Mutating an antibody Fv against a crossover junction endodeoxyribonuclease

Target sequence: MTAVLGIDPGCSGALVLVTEQGGYIDHLAMPTIKVGTKSRVNGAAVAAWVRQYGITHAYLEQVGAMPGQGTASMFTFGHAAGVAEGILQGLGIPYTLVTPQAWKKSAGLIGSDKDAARSRAIQLYPELRALDAKAKGQAIADALLIARFGIGVK

Starting Fv: VH: QVQLVQSGAEVKKPGSSVKVSCKASGYTSTLYFISWVRQAPGQGLEYLGYIVMNSGYTNYNDKFKGRVTITADKSTSTAYMELSSLRSEDTAVYYCARSSVSSDPGSLDVWGQGTMVTVSS VL: DVVMTQSPLSLPVTLGQPASISCRSSQSLLSKFGDTLLYWFQQRPGQSPRRLIYKASNLDSGVPDRFSGSGSGTDFTLKISRVEAEDVGVYYCMQGVQDPPTFGQGTKLEIK

The two are predicted to dock like this:
Amino acid sequence: MTAVLGIDPGCSGALVLVTEQGGYIDHLAMPTIKVGTKSRVNGAAVAAWVRQYGITHAYLEQVGAMPGQGTASMFTFGHAAGVAEGILQGLGIPYTLVTPQAWKKSAGLIGSDKDAARSRAIQLYPELRALDAKAKGQAIADALLIARFGIGVK
Amino acid sequence: QVQLVQSGAEVKKPGSSVKVSCKASGYTSTLYFISWVRQAPGQGLEYLGYIVMNSGYTNYNDKFKGRVTITADKSTSTAYMELSSLRSEDTAVYYCARSSVSSDPGSLDVWGQGTMVTVSS
Amino acid sequence: DVVMTQSPLSLPVTLGQPASISCRSSQSLLSKFGDTLLYWFQQRPGQSPRRLIYKASNLDSGVPDRFSGSGSGTDFTLKISRVEAEDVGVYYCMQGVQDPPTFGQGTKLEIK
Repeated sequence: MTAVLGIDPGCSGALVLVTEQGGYIDHLAMPTIKVGTKSRVNGAAVAAWVRQYGITHAYLEQVGAMPGQGTASMFTFGHAAGVAEGILQGLGIPYTLVTPQAWKKSAGLIGSDKDAARSRAIQLYPELRALDAKAKGQAIADALLIARFGIGVK
Repeated sequence: QVQLVQSGAEVKKPGSSVKVSCKASGYTSTLYFISWVRQAPGQGLEYLGYIVMNSGYTNYNDKFKGRVTITADKSTSTAYMELSSLRSEDTAVYYCARSSVSSDPGSLDVWGQGTMVTVSS
Repeated sequence: DVVMTQSPLSLPVTLGQPASISCRSSQSLLSKFGDTLLYWFQQRPGQSPRRLIYKASNLDSGVPDRFSGSGSGTDFTLKISRVEAEDVGVYYCMQGVQDPPTFGQGTKLEIK
């Protein structure tokens, strides 16, 4: 059995580790560090956590400019995704970019409210108490569903 | 080095349950799986299921139809396998085996010594 | 379930001679990530199984180099270049590509 990483990038995101069959192994709420007055993804903390595992493949949510998104918001999210991608490259971990539309469509969540992914993840992982927190649980749920889409399990 | 030490042999009556323990020693992380595999006398190996020690997530072979329950106690690094509604054909040696997540590509790289379970009237 | 079929089921071998054990799967053992999830185990009389080979061809630490694994897709072979007395036992292949993992029937290697 092998370990697969799902990543919801951004300072409010998460990393999740599952088996090829979708079994939950571990998670990390996105660690942050202050750079001046702004929070950024703490790449050193991410790399240290990721390095503990023999990761076969990672699935990283693809980010891009969205209509109506402010320039500062796009830069911050792009930087966070870039840190995650750079860590995967630096550690030699194979990865695939996954669009939000693709994994949400696969999970039947297109047009659903923001909490639908968390509700689905709770059904799939009822023992995972971290999902009970609405904000942090949402990020973990998104990362779980990104990984499940990548490995092809429902 | 990691060692898996199992509980002792058991003799059971049909219809009862058995619970076998598997204690991991020499391992400093909970980032591994414990699988359960059985071997009837003179026969081959049959996979029952696994538990992820860190999370308690389990996956079972459908053949056993809910008769198997695998649990873990992280504080003692011990996994348990309980088989209920025992039949004479459940007479076997029951093994636990480890799969590492941290560095190892393989499944079942460390095995316990086995636990003989005899089901007889 | 993936069916694993071993041949032969009984393998008498003269000491010092080569031995070859075949394992065939009902479907490809190539994972979507490019690994071939085929494993070989040795069970000596009265002992627990011991992993010999992982991912079709990689020899585990402490396993003598007279053992080797080869194959891809659905057809795999375990070879022993020169059989020794300590090699007596039953050899199993196992697939890890689909849950549940499944084993071949076993090949009993005997000296004679």

The target was a crossover junction endodeoxyribonuclease, an enzyme that cuts four-way DNA junctions. Every structure and binding effect described here was computed, and none was measured. Residues are numbered sequentially along each chain, not by an antibody scheme, and the Fv's residues are marked heavy or light.

The site combined strands, loops and parts of helices. In the starting model, heavy Phe33, Val52 and Val101 gathered around target Ile25, while heavy Leu31 and Val101 lay against target Tyr53. Heavy Phe33, Tyr50 and Ser107 met target Met1. Light Phe33 covered a patch that included target His57 and Tyr59, light Lys32 hydrogen-bonded to the backbone of target Gly150, and light Asp99 touched target Gln21. Each variant was compared with its parent, the best design up to that point.

1. Heavy Tyr57Arg, in CDR-H2, was predicted to impair binding. The tyrosine had only grazed target Gly23, Tyr24 and Glu127, and the variant could not be placed on the target reliably. Such light contacts explain little, although a flat ring may suit this spot better than a flexible, charged chain. The parent was kept.

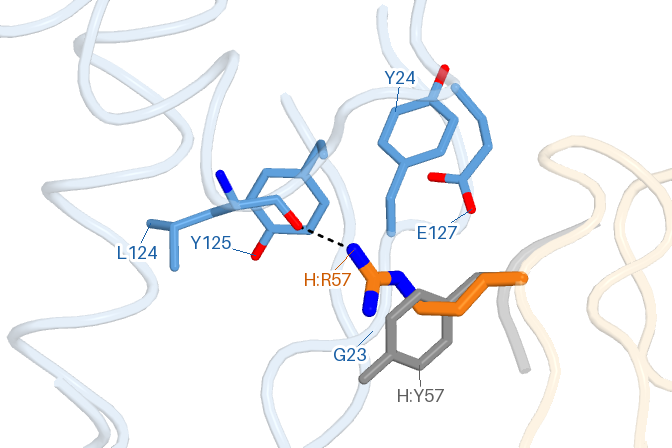
Heavy Tyr57Arg is shown near target Gly23, Tyr24 and Glu127, with the old side chain in gray, the new one in orange and target residues in blue. Each close-up shows one of several predicted models, with close polar atoms joined by dashes; the discussion ignores those that don't recur across predictions.

2. With heavy Tyr50Thr, also in CDR-H2, predicted affinity fell. The tyrosine had rested against target Met1, whereas the variant's binding geometry was uncertain. Methionine packs well against aromatic rings, and threonine was probably too short to fill the same space. Tyrosine stayed.

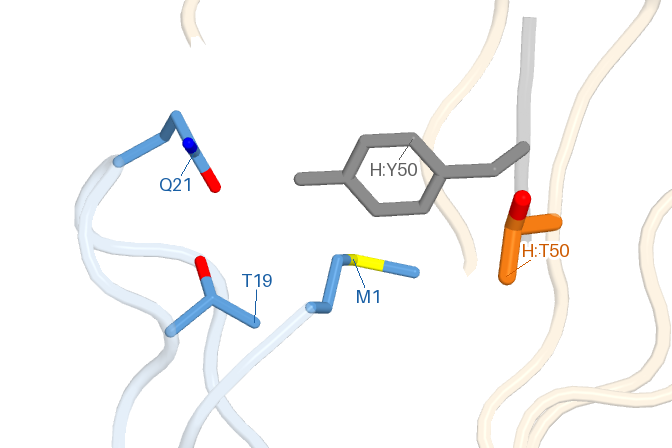
Heavy Tyr50Thr is shown with target Met1, Thr19 and Gln21.

3. Heavy Ser55Val was predicted to destabilize the complex. This CDR-H2 serine had sat against target Tyr24, and no dependable arrangement emerged with valine. A branched side chain with no hydroxyl may fit poorly where a small polar one sat, but that remains an inference. The mutation was dropped.

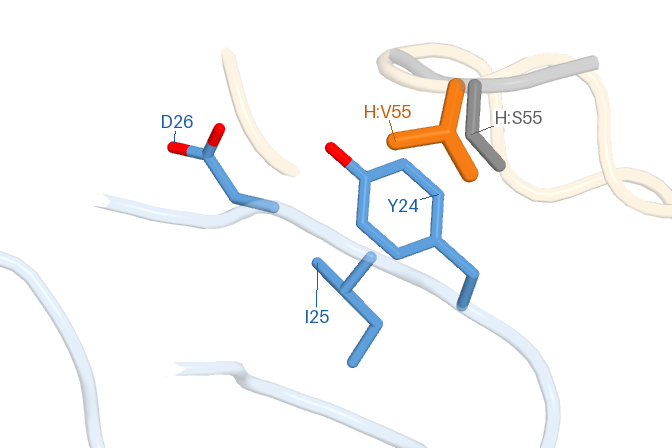
Heavy Ser55Val is overlaid on the parent's pose, beside target Tyr24, Ile25 and Asp26.

4. Heavy Val101Glu, in CDR-H3, gave a lower predicted affinity. Valine had nestled against target Ile25 and Tyr53 while its backbone hydrogen-bonded to that of target Gly54. The variant's contacts could not be read with confidence, but placing a carboxylate on a largely nonpolar surface would cost it water without offering a charged partner. The starting design remained the parent.

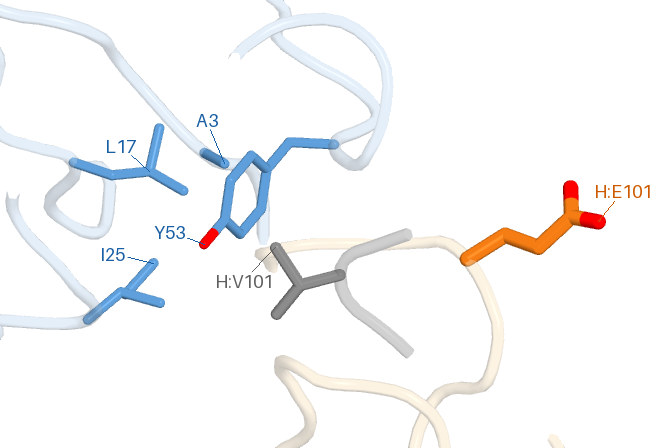
Heavy Val101Glu is overlaid on the parent's pose, among target Ala3, Leu17, Ile25 and Tyr53.

5. Heavy Val101Leu was predicted to improve binding greatly. Leucine touched the same target residues, Ile25 and Tyr53, and preserved the backbone bond to target Gly54. Elsewhere, heavy Asn54 gained a hydrogen bond to target Tyr53. Leucine is just one carbon larger than valine, but it branches farther from the backbone, so it may have filled the hydrophobic space more fully and helped CDR-H2 settle. This variant became the parent.

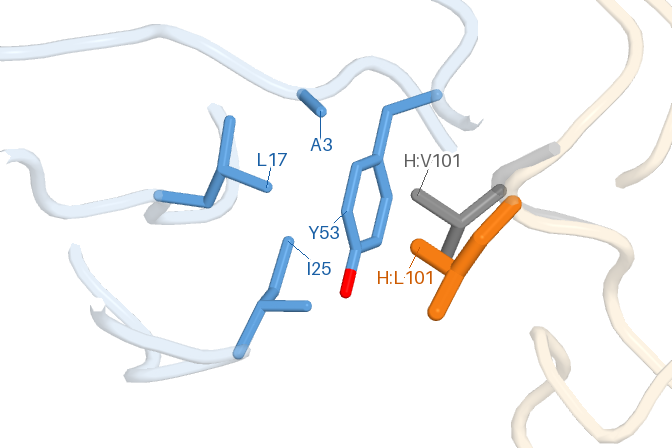
Heavy Val101Leu is shown among target Ala3, Leu17, Ile25 and Tyr53.

6. With light Phe33Leu, in CDR-L1, predicted affinity fell sharply. The ring had spanned target Val4, Glu20, Thr56, His57, Tyr59 and Ile151, and leucine no longer reached Val4 or Ile151. A backbone hydrogen bond between light Val97 and target Gln21 also disappeared, and a new contact between heavy Asp104 and target Thr2 did not compensate. The patch seemed to need the breadth of a ring as well as a nonpolar side chain, and phenylalanine was retained.

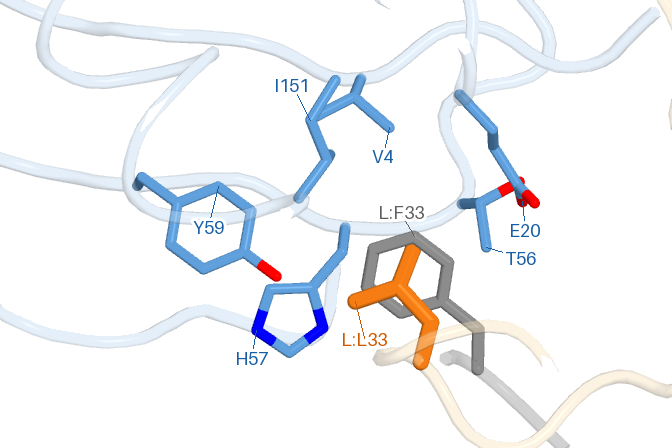
Light Phe33Leu is shown against target Val4, Glu20, Thr56, His57, Tyr59 and Ile151.

7. Heavy Leu31Phe, in CDR-H1, was predicted to impair binding. Both side chains lay against target Gln52 and Tyr53, so the contacts do not explain the difference. The larger, stiffer ring found no additional partner, and leucine stayed.

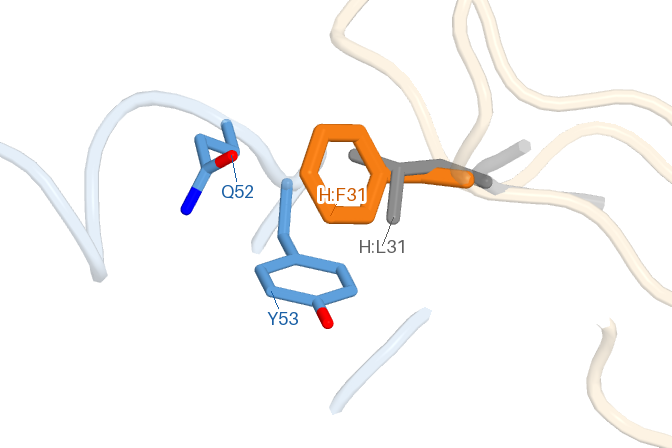
Heavy Leu31Phe is shown beside target Gln52 and Tyr53.

8. For heavy Tyr50Phe, predicted affinity was lower than the parent's. In this parent the tyrosine only brushed target Thr19 and Gly23, and without its hydroxyl the ring made no persistent contact with the target. Threonine had offered a hydroxyl without a ring, and phenylalanine the reverse, which suggests that the position benefits from both together. The parent was unchanged.

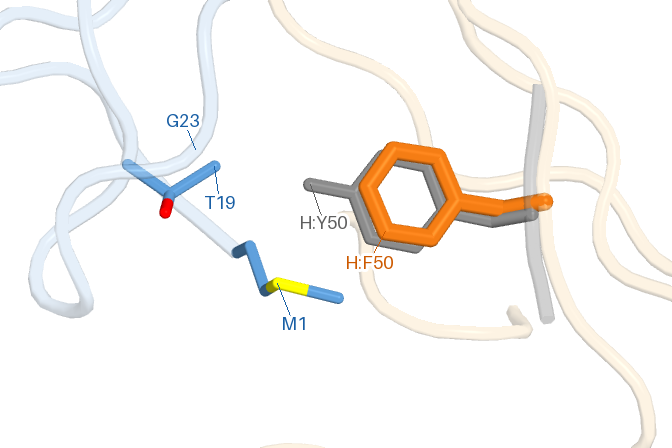
Heavy Tyr50Phe is shown with target Met1, Thr19 and Gly23.

9. Heavy Val52Trp, in CDR-H2, was predicted to destabilize the complex severely. Valine had leaned on target Ile25. Tryptophan kept that contact, hydrogen-bonded to the same residue's backbone and reached target Tyr53. However, heavy Asn54 lost its hydrogen bond to target Tyr53, and heavy Ser55 lost its bond to the backbone of target Ile25. The bulky indole probably displaced its neighbors, which is why new contacts must be weighed against changes in the rest of the loop. Valine was kept.

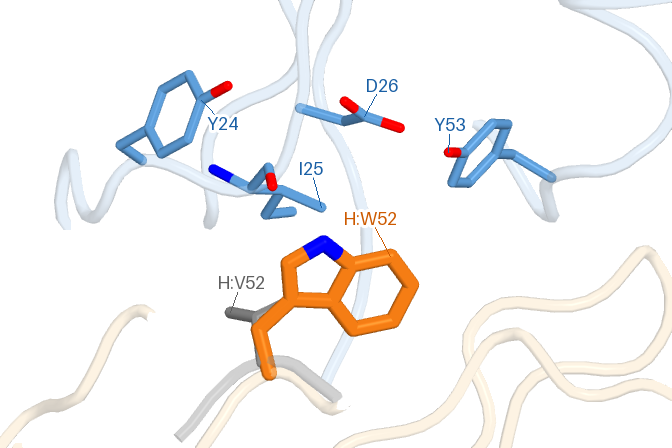
Heavy Val52Trp is shown with target Tyr24, Ile25, Asp26 and Tyr53.

10. Light Lys32Gly, in CDR-L1, gave a much lower predicted affinity. The lysine had lain along Gly150 and Ile151 in a target helix, and the variant yielded no trustworthy model of the complex. Glycine removes the side chain and frees the backbone, so it may have both cost that packing and loosened the loop carrying light Phe33. It was not carried forward.

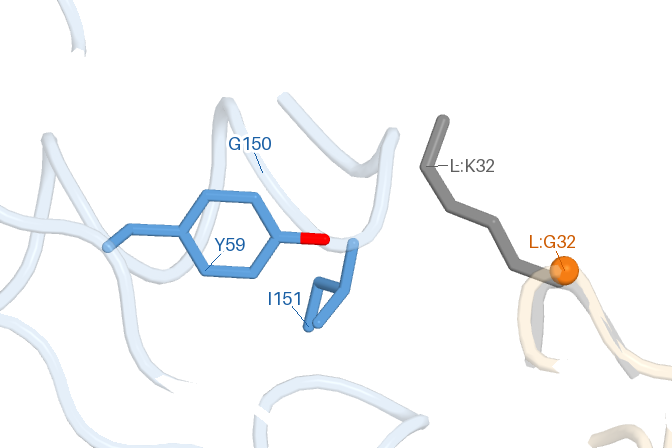
Light Lys32Gly is overlaid on the parent's pose, near target Tyr59, Gly150 and Ile151.

11. Light Asp35Tyr, also in CDR-L1, was predicted to stabilize the complex. Aspartate had made no lasting contact with the target, whereas tyrosine reached target Thr56, part of the patch under light Phe33. The ring plausibly extended that packed surface, although removing a negative charge near target Glu20 could also have helped. The new parent carried heavy Val101Leu + light Asp35Tyr.

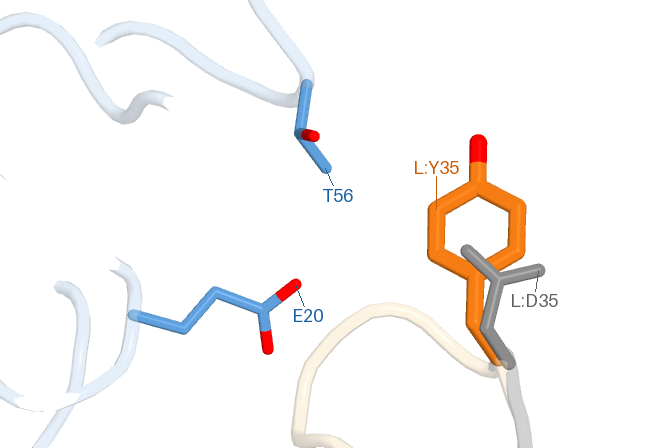
Light Asp35Tyr is shown beside target Glu20 and Thr56.

12. Heavy Leu101Val, which restored the starting residue, was predicted to impair binding badly. Valine still met target Ile25 and Tyr53 and held the backbone bond to target Gly54. Yet heavy Asn54 lost its hydrogen bond to target Tyr53, and heavy Tyr57 lost contact with target Leu128. That hydrogen bond had now appeared with leucine and vanished without it, supporting the idea that this CDR-H3 residue influenced how CDR-H2 sat. Leucine remained.

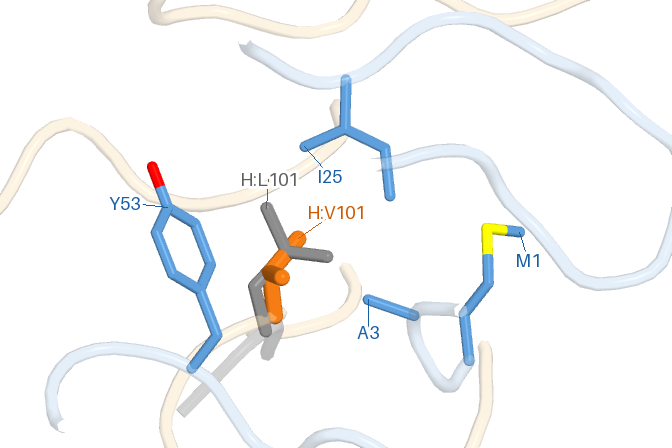
Heavy Leu101Val is shown among target Met1, Ala3, Ile25 and Tyr53.

13. With heavy Asn54Lys, in CDR-H2, predicted affinity rose. Asparagine had hydrogen-bonded to target Asp26 and Tyr53. Lysine gave up the bond to the tyrosine, but lay against the aspartate and formed a salt bridge with it. Pairing opposite charges apparently more than repaid the loss, so the bond to target Tyr53 was not indispensable. The mutation joined the parent.

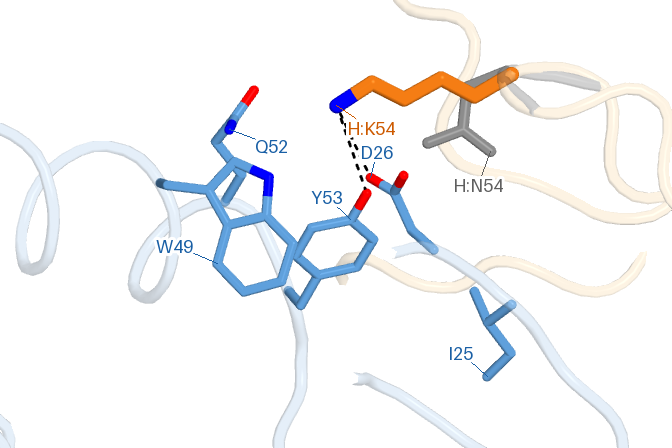
Heavy Asn54Lys is shown with target Ile25, Asp26, Trp49, Gln52 and Tyr53.

14. Heavy Tyr57Lys was predicted to destabilize the complex greatly. The tyrosine, only loosely engaged in the starting design, now rested on target Tyr24, Glu127 and Leu128. Lysine kept only the contact with Tyr24 and made no salt bridge to Glu127. A new hydrogen bond between the backbones of heavy Ser102 and target Gly54 did not offset this. As with arginine earlier, a positive charge seemed a poor substitute for the ring, even with an acidic residue nearby. The parent was kept.

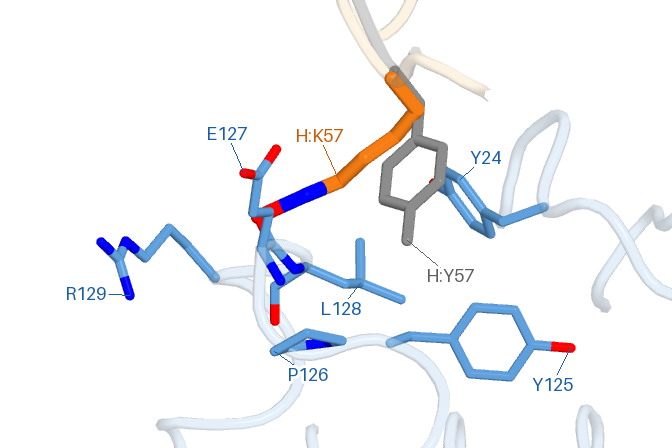
Heavy Tyr57Lys is shown near target Tyr24, Glu127 and Leu128.

The best design was heavy Asn54Lys + heavy Val101Leu + light Asp35Tyr. Its predicted affinity was much higher than that of the starting Fv, and its interface was modelled with confidence.

Final Fv: VH: QVQLVQSGAEVKKPGSSVKVSCKASGYTSTLYFISWVRQAPGQGLEYLGYIVMKSGYTNYNDKFKGRVTITADKSTSTAYMELSSLRSEDTAVYYCARSSLSSDPGSLDVWGQGTMVTVSS VL: DVVMTQSPLSLPVTLGQPASISCRSSQSLLSKFGYTLLYWFQQRPGQSPRRLIYKASNLDSGVPDRFSGSGSGTDFTLKISRVEAEDVGVYYCMQGVQDPPTFGQGTKLEIK

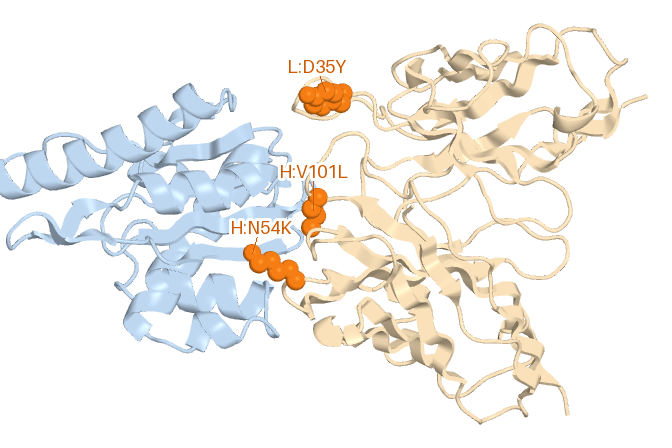
The whole final complex is shown with the target in pale blue, the Fv in pale orange and the side chains that differ from the start as orange spheres.

Taken together, the predictions favored closely fitted hydrophobic side chains around target Ile25 and Tyr53: leucine at heavy 101, valine at heavy 52 and leucine at heavy 31. Beside this core, they favored lysine at heavy 54 to pair with target Asp26, a small serine at heavy 55 to bond with the backbone of target Ile25, and tyrosines at heavy 50 and 57. In CDR-L1, they favored a broad aromatic ring at light 33, tyrosine at light 35 against target Thr56, and lysine at light 32 along target Gly150 and Ile151. Heavy Phe33 and Ser107 at target Met1, and light Gly96, Val97 and Asp99 at target Gln21, also belonged to the final interface, but their preferences were not tested.

The predictions argued against an acidic or shorter side chain at heavy 101, extra bulk at heavy 31, 52 or 55, a positive charge in place of the ring at heavy 57, and trimming heavy Tyr50, light Lys32 or light Phe33. Added size or charge was favored where it met a suitable partner on the target and left the neighboring contacts intact.